Interviewer: The target is a DUF3806 domain-containing protein from Shuttleworthia: MAQKHTLMEDIHTASEWAAGNLSKTGYRADYSLESIREIERWIQENPQLFEGNSGSIIFAIGSYVGETMNRVYHGSWKTDDSDPQGELNIQVQIGTSIFWPVQRVMKRIRDGEENNLYDYVCAADPNAKSMSAGSFLDRFRRKK

The starting binder is: QTIKEKIQKLTKIPEKILDIIEKIVAEFSDDDDDDDDGKSPYKQYRLMLGSKYGKNLPPEYKPYVLLYMILKKRLRNQ

Predicted complex (target, then binder):
Amino acid sequence: MAQKHTLMEDIHTASEWAAGNLSKTGYRADYSLESIREIERWIQENPQLFEGNSGSIIFAIGSYVGETMNRVYHGSWKTDDSDPQGELNIQVQIGTSIFWPVQRVMKRIRDGEENNLYDYVCAADPNAKSMSAGSFLDRFRRKK
Amino acid sequence: QTIKEKIQKLTKIPEKILDIIEKIVAEFSDDDDDDDDGKSPYKQYRLMLGSKYGKNLPPEYKPYVLLYMILKKRLRNQ
Repeated sequence: MAQKHTLMEDIHTASEWAAGNLSKTGYRADYSLESIREIERWIQENPQLFEGNSGSIIFAIGSYVGETMNRVYHGSWKTDDSDPQGELNIQVQIGTSIFWPVQRVMKRIRDGEENNLYDYVCAADPNAKSMSAGSFLDRFRRKK
Repeated sequence: QTIKEKIQKLTKIPEKILDIIEKIVAEFSDDDDDDDDGKSPYKQYRLMLGSKYGKNLPPEYKPYVLLYMILKKRLRNQ
């Protein structure tokens, strides 16, 4: 049995690790949108997890977030095993939209709540994009 | 006292396996700046699991490396 080191196998394995670790430490992790709020609480309550080398944790959480998006919105991973270090090639595609959940988690950790994960995942909803009334109302405000 | 004994009780991982995992985690937890492109989360994930100490880790226990790291950090703050 050769090692399973394809990017897709690593994403799946890391997502399951994140779900298991969250569940074993008191955070519900069932691949629902509400579990992304649990991750936000987890980040706020455990800043020590992200001190030092935290890339492995970030990859695992990002894989979980992306898998959640795929399950909830019927999206798919869009990855390229020929570039195993290109995390910009780790994409979730939902319809014609592309998302980078691993990179978003990294920004959430580095830059804080402006990069809120729940807001990111909710904005990926294809029905919310068709109902982006806020952008429509903002145009009516005539900001010149 | 040992955080390792608490983790062994919670996870029931054999002590020999935990010894290997602890070495992986300790080596990876040091701020080892040997590339400085540590911004790549996937690269760090691969390096953690591909360490020379990890070659003696049976594949079914590779997921527990991350679990050990998380539990160690959480238990230290209790």

Designer: All structures and outcomes here are a model's predictions, plausible but never confirmed by measurement.

Interviewer: The first mutant carries K43E and R46L. What do the original residues touch?

Designer: Binder Lys43 grazes target Gln85, while Arg46 forms a salt bridge with target Asp10 and hydrogen-bonds to the His5 backbone. The mutant scores below the starting design, which remains the reference. No reliable bound structure emerges, perhaps because leucine cannot pair with Asp10.

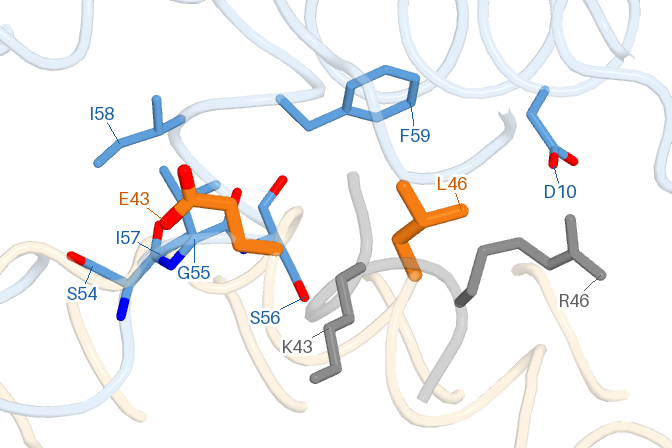
R46L and K43E overlaid on the reference pose near target Asp10 and Phe59, with old side chains gray, new ones orange and target residues blue. Each close-up shows one of several predicted models, with close polar atoms joined by dashes; only those that persist from model to model count as bonds in the text.

Interviewer: What about Y45V with R74A?

Designer: Binder Tyr45 lies against target Asp10, Ala14, Trp17, Ser56 and Phe59, and Arg74 hydrogen-bonds to target Asn46. Predicted affinity decreases, and the binder's placement becomes uncertain. Valine is probably too small to replace the ring, though both mutations could contribute.

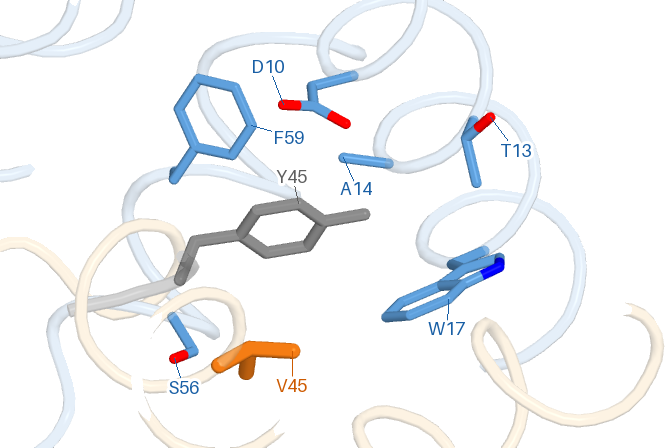
Y45V overlaid on the reference pose, with target Ala14, Trp17 and Phe59.

Interviewer: And L67T with R74I?

Designer: Binder Leu67 rests on target Asn21 and Lys24, and Arg74 has its bond to Asn46. This mutant is superior by the score and becomes the reference. Thr67 hydrogen-bonds to target Trp17, and Ile74 meets target Leu49. Either the polar bond or the hydrophobic contact could explain the gain.

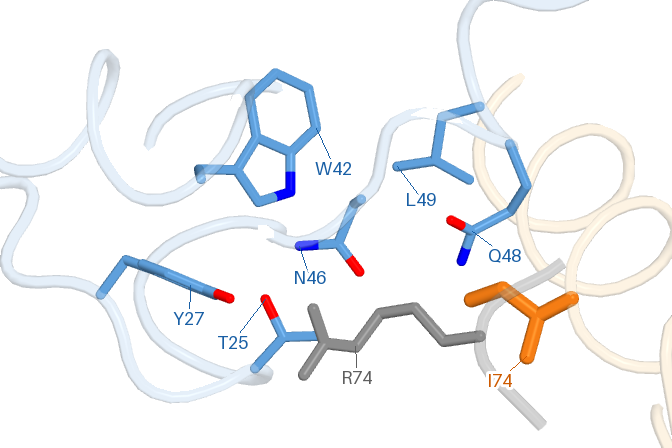
R74I with target Asn46, Gln48 and Leu49.

Interviewer: How do D31E and M48E fare?

Designer: Binder Asp31 brushes target Asn53, and Met48 sits against target Ser56. The pair is predicted to destabilize the complex greatly, leaving no dependable arrangement. Putting a charge where methionine was packed may be costly, since glutamate would have to shed water.

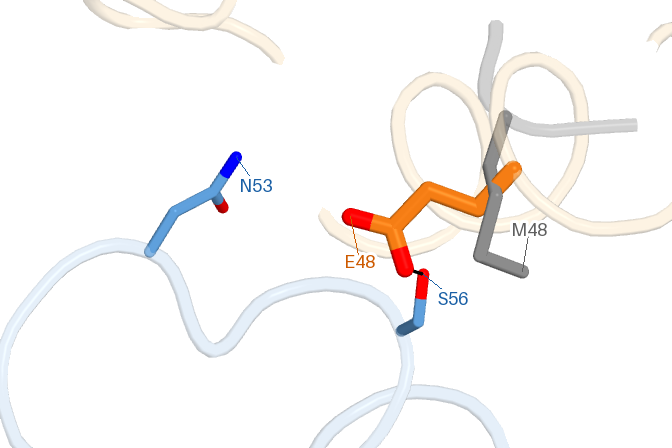
M48E with target Asn53 and Ser56.

Interviewer: Then I70T and N77S?

Designer: Binder Ile70 contacts target Trp17, Leu49 and Ile57, while Asn77 hardly reaches target Gln48. Predicted affinity increases, so both mutations join the reference. Thr70 keeps the same neighbors, and Ser77 settles against Gln48. Smaller side chains may let this helix fit more closely.

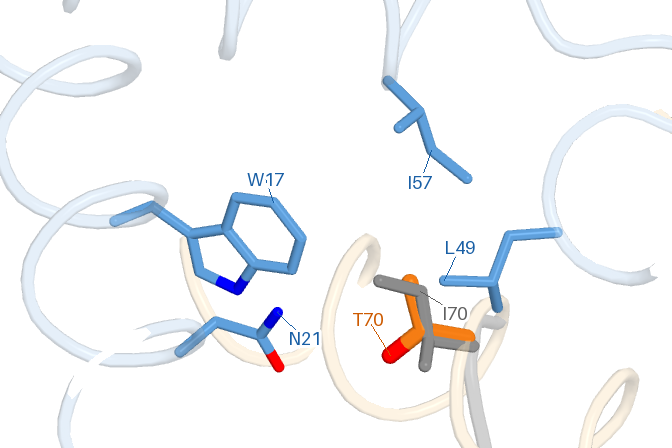
I70T with target Trp17, Asn21, Leu49 and Ile57.

Interviewer: What happens with Q44N and K62R?

Designer: Binder Gln44 hydrogen-bonds to the backbone of target Gly55 and, through its own backbone, to Ser56. Lys62 skims target His5. The mutant is far less likely to bind, by the model, and has no convincing docked position. Asparagine may be too short to reach Gly55, but arginine could also be responsible.

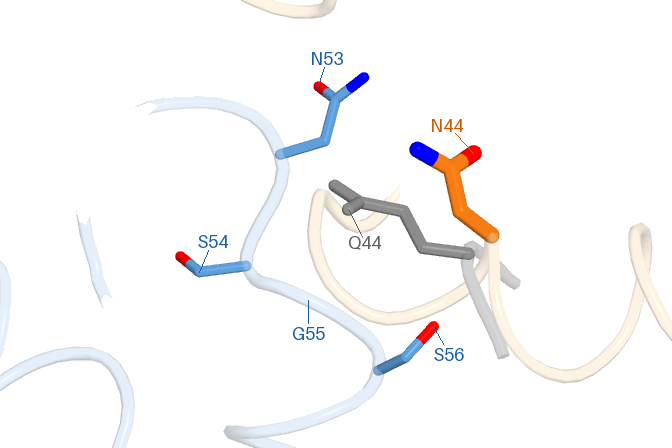
Q44N overlaid on the reference pose, with target Gly55 and Ser56.

Interviewer: And S29E with D32I?

Designer: Neither binder residue has a lasting target contact. The mutant scores above the reference and replaces it. Glu29 stays unengaged, while Ile32 now leans on target Asn53. Binder Phe28 loses its contacts with Asn53, and Ser40 its hydrogen bond to target Glu87. Isoleucine plausibly offers a better packing surface than aspartate.

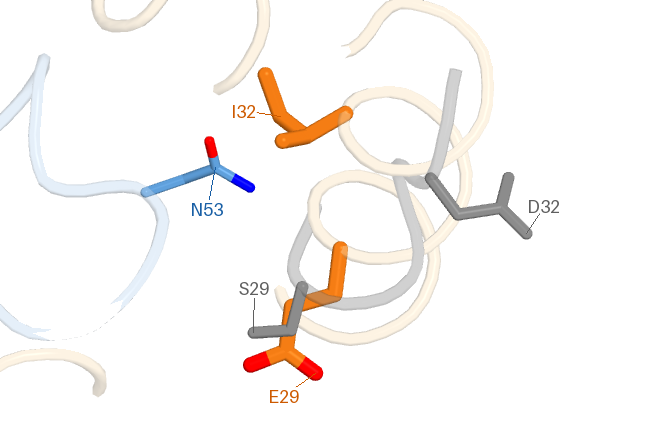
D32I and S29E near target Asn53, with the old binder overlaid on the new pose.

Interviewer: What of K43Q, Y45F, L49K and K73I together?

Designer: Binder Lys43 touches target Gln85, Tyr45 covers target Asp10, Ala14, Ser56 and Phe59, and Leu49 just reaches Asp10. Lys73 rests on the target's own Leu49 and hydrogen-bonds to the backbone there and at Glu51 and Asn53.

The set is predicted to stabilize the complex and becomes the reference. Binder Lys49 forms a salt bridge with Asp10 and lies along target Thr13 and Trp17. Phe45 trades Asp10 for Thr13 and Trp17, Ile73 packs against target Gln48 and Leu49, and Gln43 disengages. Binder Met48 also reaches Trp17. Charge pairing and fuller coverage of the tryptophan may both help, but no mutation can be credited alone.

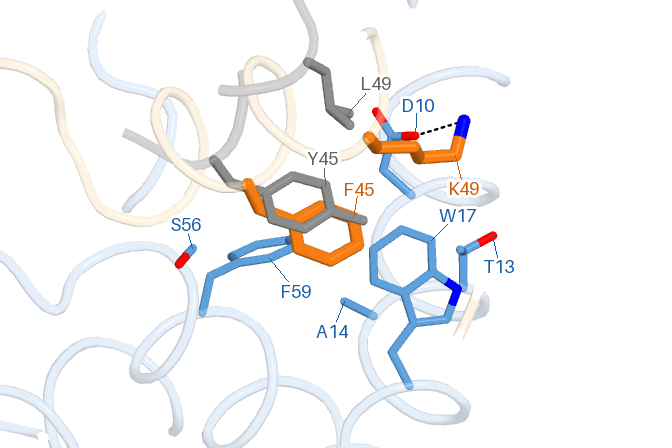
Y45F and L49K with target Asp10, Thr13, Trp17 and Phe59.

Interviewer: How about K62A and P63D?

Designer: Binder Lys62 and Pro63 both lie against target Trp17. Predicted affinity decreases sharply, with no trustworthy complex. Alanine offers less surface, and aspartate probably makes a poor neighbor for the aromatic ring.

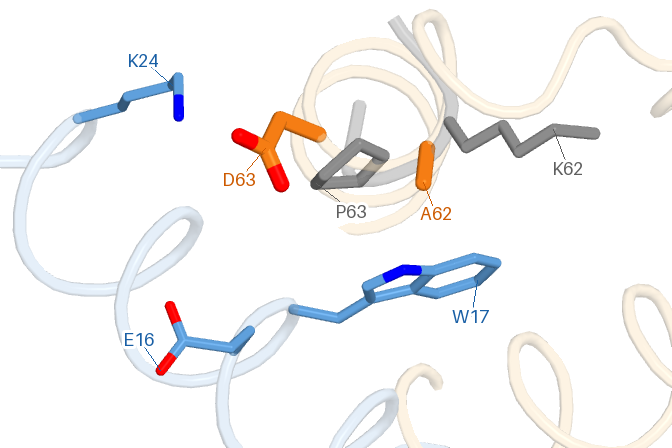
P63D and K62A overlaid on the reference pose, with target Glu16, Trp17 and Lys24.

Interviewer: And R46K with L66R?

Designer: Binder Arg46 pairs with target Asp10, and Leu66 nestles among target Trp17, Asn21 and Ile57. This mutant is far inferior by the score, and its position is unresolved. Lysine preserves the charge at 46, so I suspect the bulky, charged Arg66 in a largely hydrophobic spot.

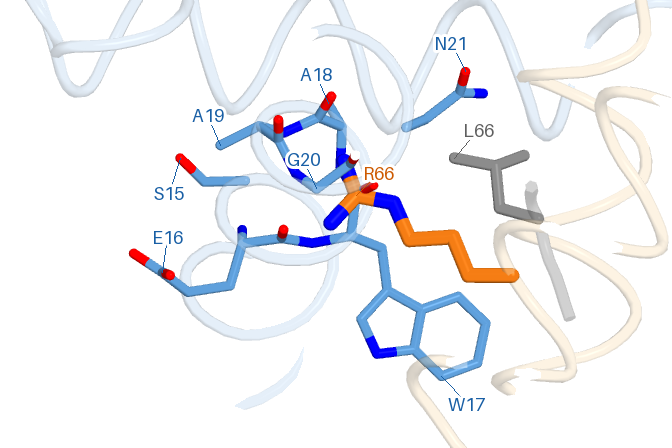
L66R overlaid on the reference pose, with target Trp17, Ala18 and Asn21.

Interviewer: What do I32L, D37G, Y42R and V65I do?

Designer: Binder Ile32 contacts target Asn53, which Asp37 only grazes, and Val65 touches target Trp17. Tyr42 packs against target Leu7, Asp10 and Phe59, and hydrogen-bonds to Asp10. The mutant scores far below the reference, without a credible binding mode. Losing the tyrosine ring is a plausible cause, though not an isolated one.

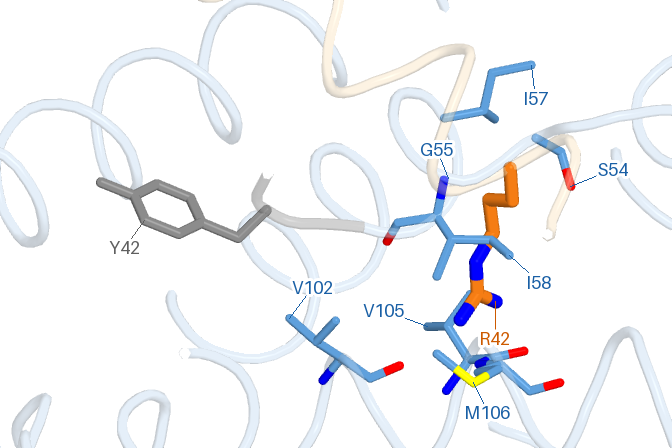
Y42R overlaid on the reference pose, with target Ile58, Val102 and Met106.

Interviewer: Suppose Y42R comes with Y64N, V65W and S77H?

Designer: Besides those Tyr42 and Val65 contacts, binder Tyr64 touches target Lys24, and Ser77 hydrogen-bonds to target Gln48. By the model, binding is much less likely, and the placement is unreliable. Y42R recurs, suggesting that a positive charge near Asp10 cannot replace aromatic packing, but the other mutations cloud that inference.

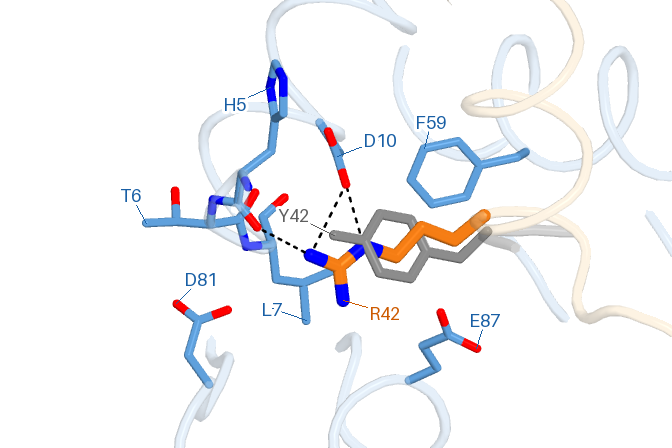
Y42R with target Leu7, Asp10 and Phe59.

Interviewer: And G50Y with V65I?

Designer: Binder Gly50 has no persistent contact, and Val65 sits on target Trp17. Predicted affinity is essentially unchanged, so the reference stays. Tyr50 packs against and hydrogen-bonds to target Asp10, and Ile65 keeps Trp17. Binder Lys49 gains a bond to target Thr13, while Pro41 loses target Met106. The added contacts bring no evident net benefit.

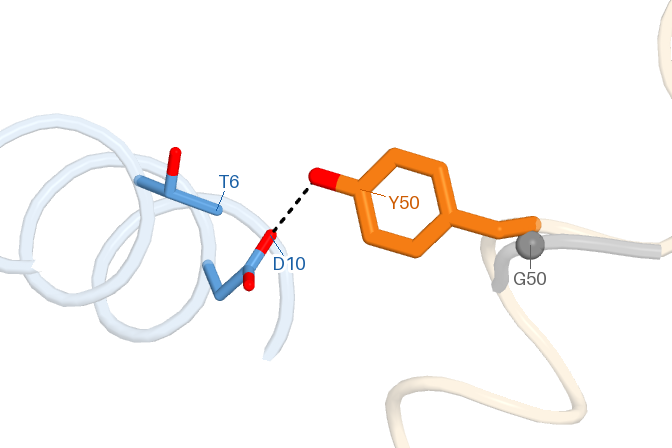
G50Y with target Thr6 and Asp10.

Interviewer: What about K62R with T70I?

Designer: Binder Lys62 lies on target Trp17. Thr70 now hydrogen-bonds to target Asn21 and touches target Leu49 and Ile57. The model predicts a strongly destabilized complex with no settled geometry. Isoleucine cannot make that bond, but earlier designs accommodated it, so suspicion also falls on K62R, seen in another steep drop.

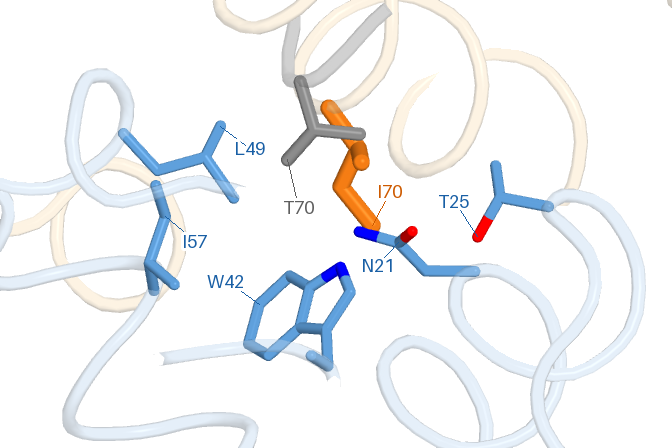
T70I overlaid on the reference pose, with target Asn21, Leu49 and Ile57.

Interviewer: And P41A with V65I?

Designer: Binder Pro41 fits among target Gly55, Ile58, Phe59, Glu87 and Met106, and Val65 adjoins Trp17. The mutant scores level with the reference and is not kept. Ile65 retains its contact. Ala41 loses Ile58 and Met106, and binder Gln44 loses a bond to target Ser56. Alanine's backbone hydrogen-bonds to Glu87, which may compensate.

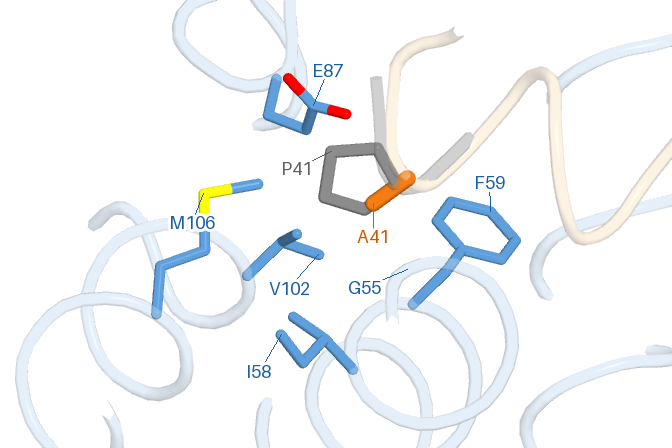
P41A with target Ile58, Phe59, Glu87 and Met106.

Interviewer: How do K62I and M69Y compare?

Designer: Binder Lys62 contacts target Trp17, and Met69 contacts target Ile57. The pair is neither superior nor inferior by the score, so the reference stands. Both contacts survive, and Tyr69 adds a hydrogen bond to the target Asn53 backbone, amid small shifts elsewhere. Position 62 apparently does not need its charge.

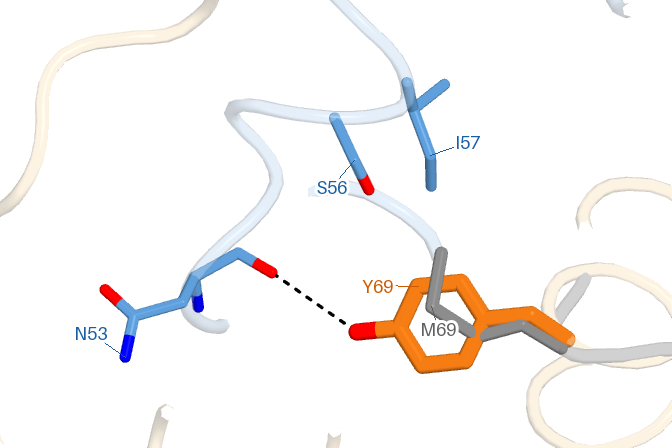
M69Y with target Asn53, Ser56 and Ile57.

Interviewer: What about P41R and F45Y?

Designer: Binder Pro41 occupies its niche by target Ile58 and Phe59, while Phe45 spans target Thr13, Ala14, Trp17, Ser56 and Phe59. Predicted affinity decreases steeply, and no clear complex forms. Earlier references carried Tyr45, so arginine crowding the niche seems the likelier cause.

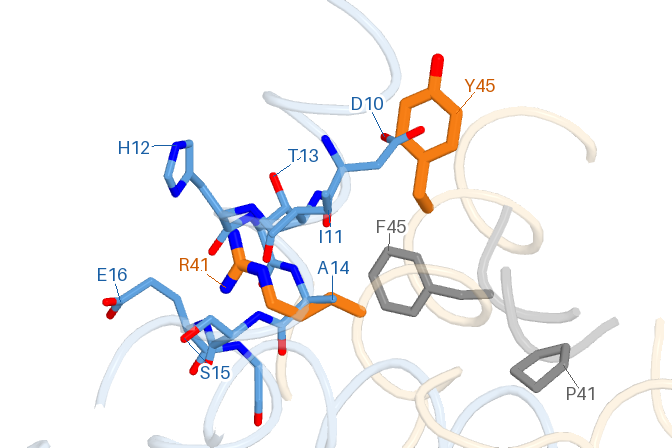
P41R and F45Y overlaid on the reference pose, with target Asp10, Thr13, Ala14 and Trp17.

Interviewer: And I32K, P41A, Q44Y and M48F?

Designer: Binder Ile32 touches target Asn53, Pro41 fills its niche, Gln44 bonds to the backbone of target Gly55 and Ser56, and Met48 meets target Trp17. This mutant scores far below the reference, and its docking is uncertain. P41A was tolerated before, which points toward the others. Tyrosine at 44 may be too bulky to preserve those bonds.

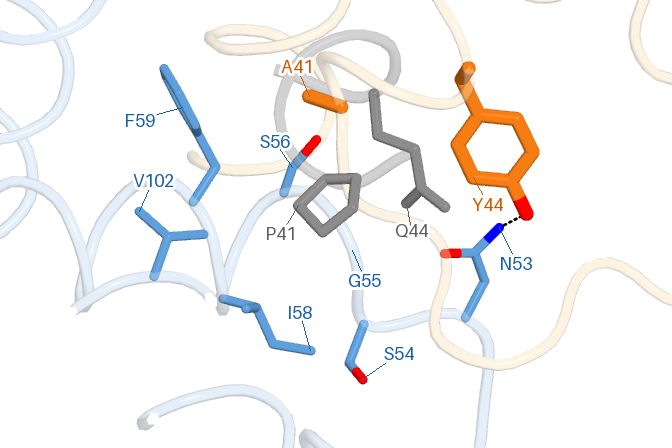
P41A and Q44Y with target Gly55, Ser56, Ile58 and Phe59.

Interviewer: Which design is best overall?

Designer: The reference carrying L67T, R74I, I70T, N77S, S29E, D32I, K43Q, Y45F, L49K and K73I. It scores far above the start, with a confidently predicted interface.

Its sequence is: QTIKEKIQKLTKIPEKILDIIEKIVAEFEDDIDDDDDGKSPYQQFRLMKGSKYGKNLPPEYKPYVLTYMTLKIILRSQ

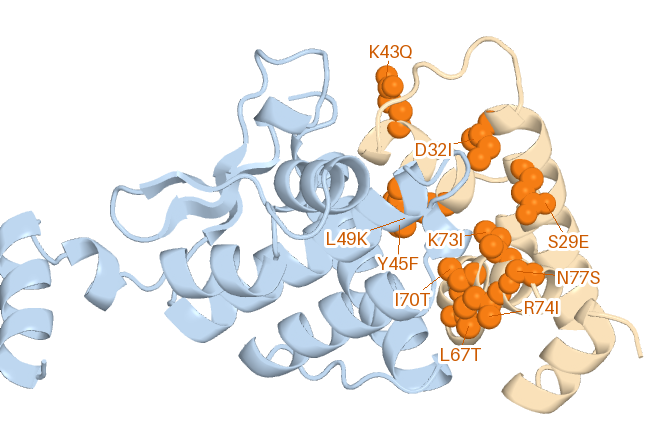
The whole final complex, with the target pale blue, the binder pale orange and side chains that differ from the start as orange spheres.

Interviewer: What does this target want from a binder?

Designer: The predictions favor two binder helices flanking target Trp17. On one, they favor a small residue at 41, aromatic rings at 42 and 45 against target Phe59, glutamine at 44 for the target backbone, and Arg46 and Lys49 paired with target Asp10.

On the other, they favor nonpolar surface from positions 62, 63, 65 and 66 against Trp17, threonine at 70 by target Asn21, isoleucines at 73 and 74 over target Leu49, and serine at 77 by target Gln48.

They disfavor acidic residues at binder positions 48 and 63, arginine at 41, 42, 62 and 66, and shrinking the ring at 45. Because mutations come in groups, each single-position preference remains an inference.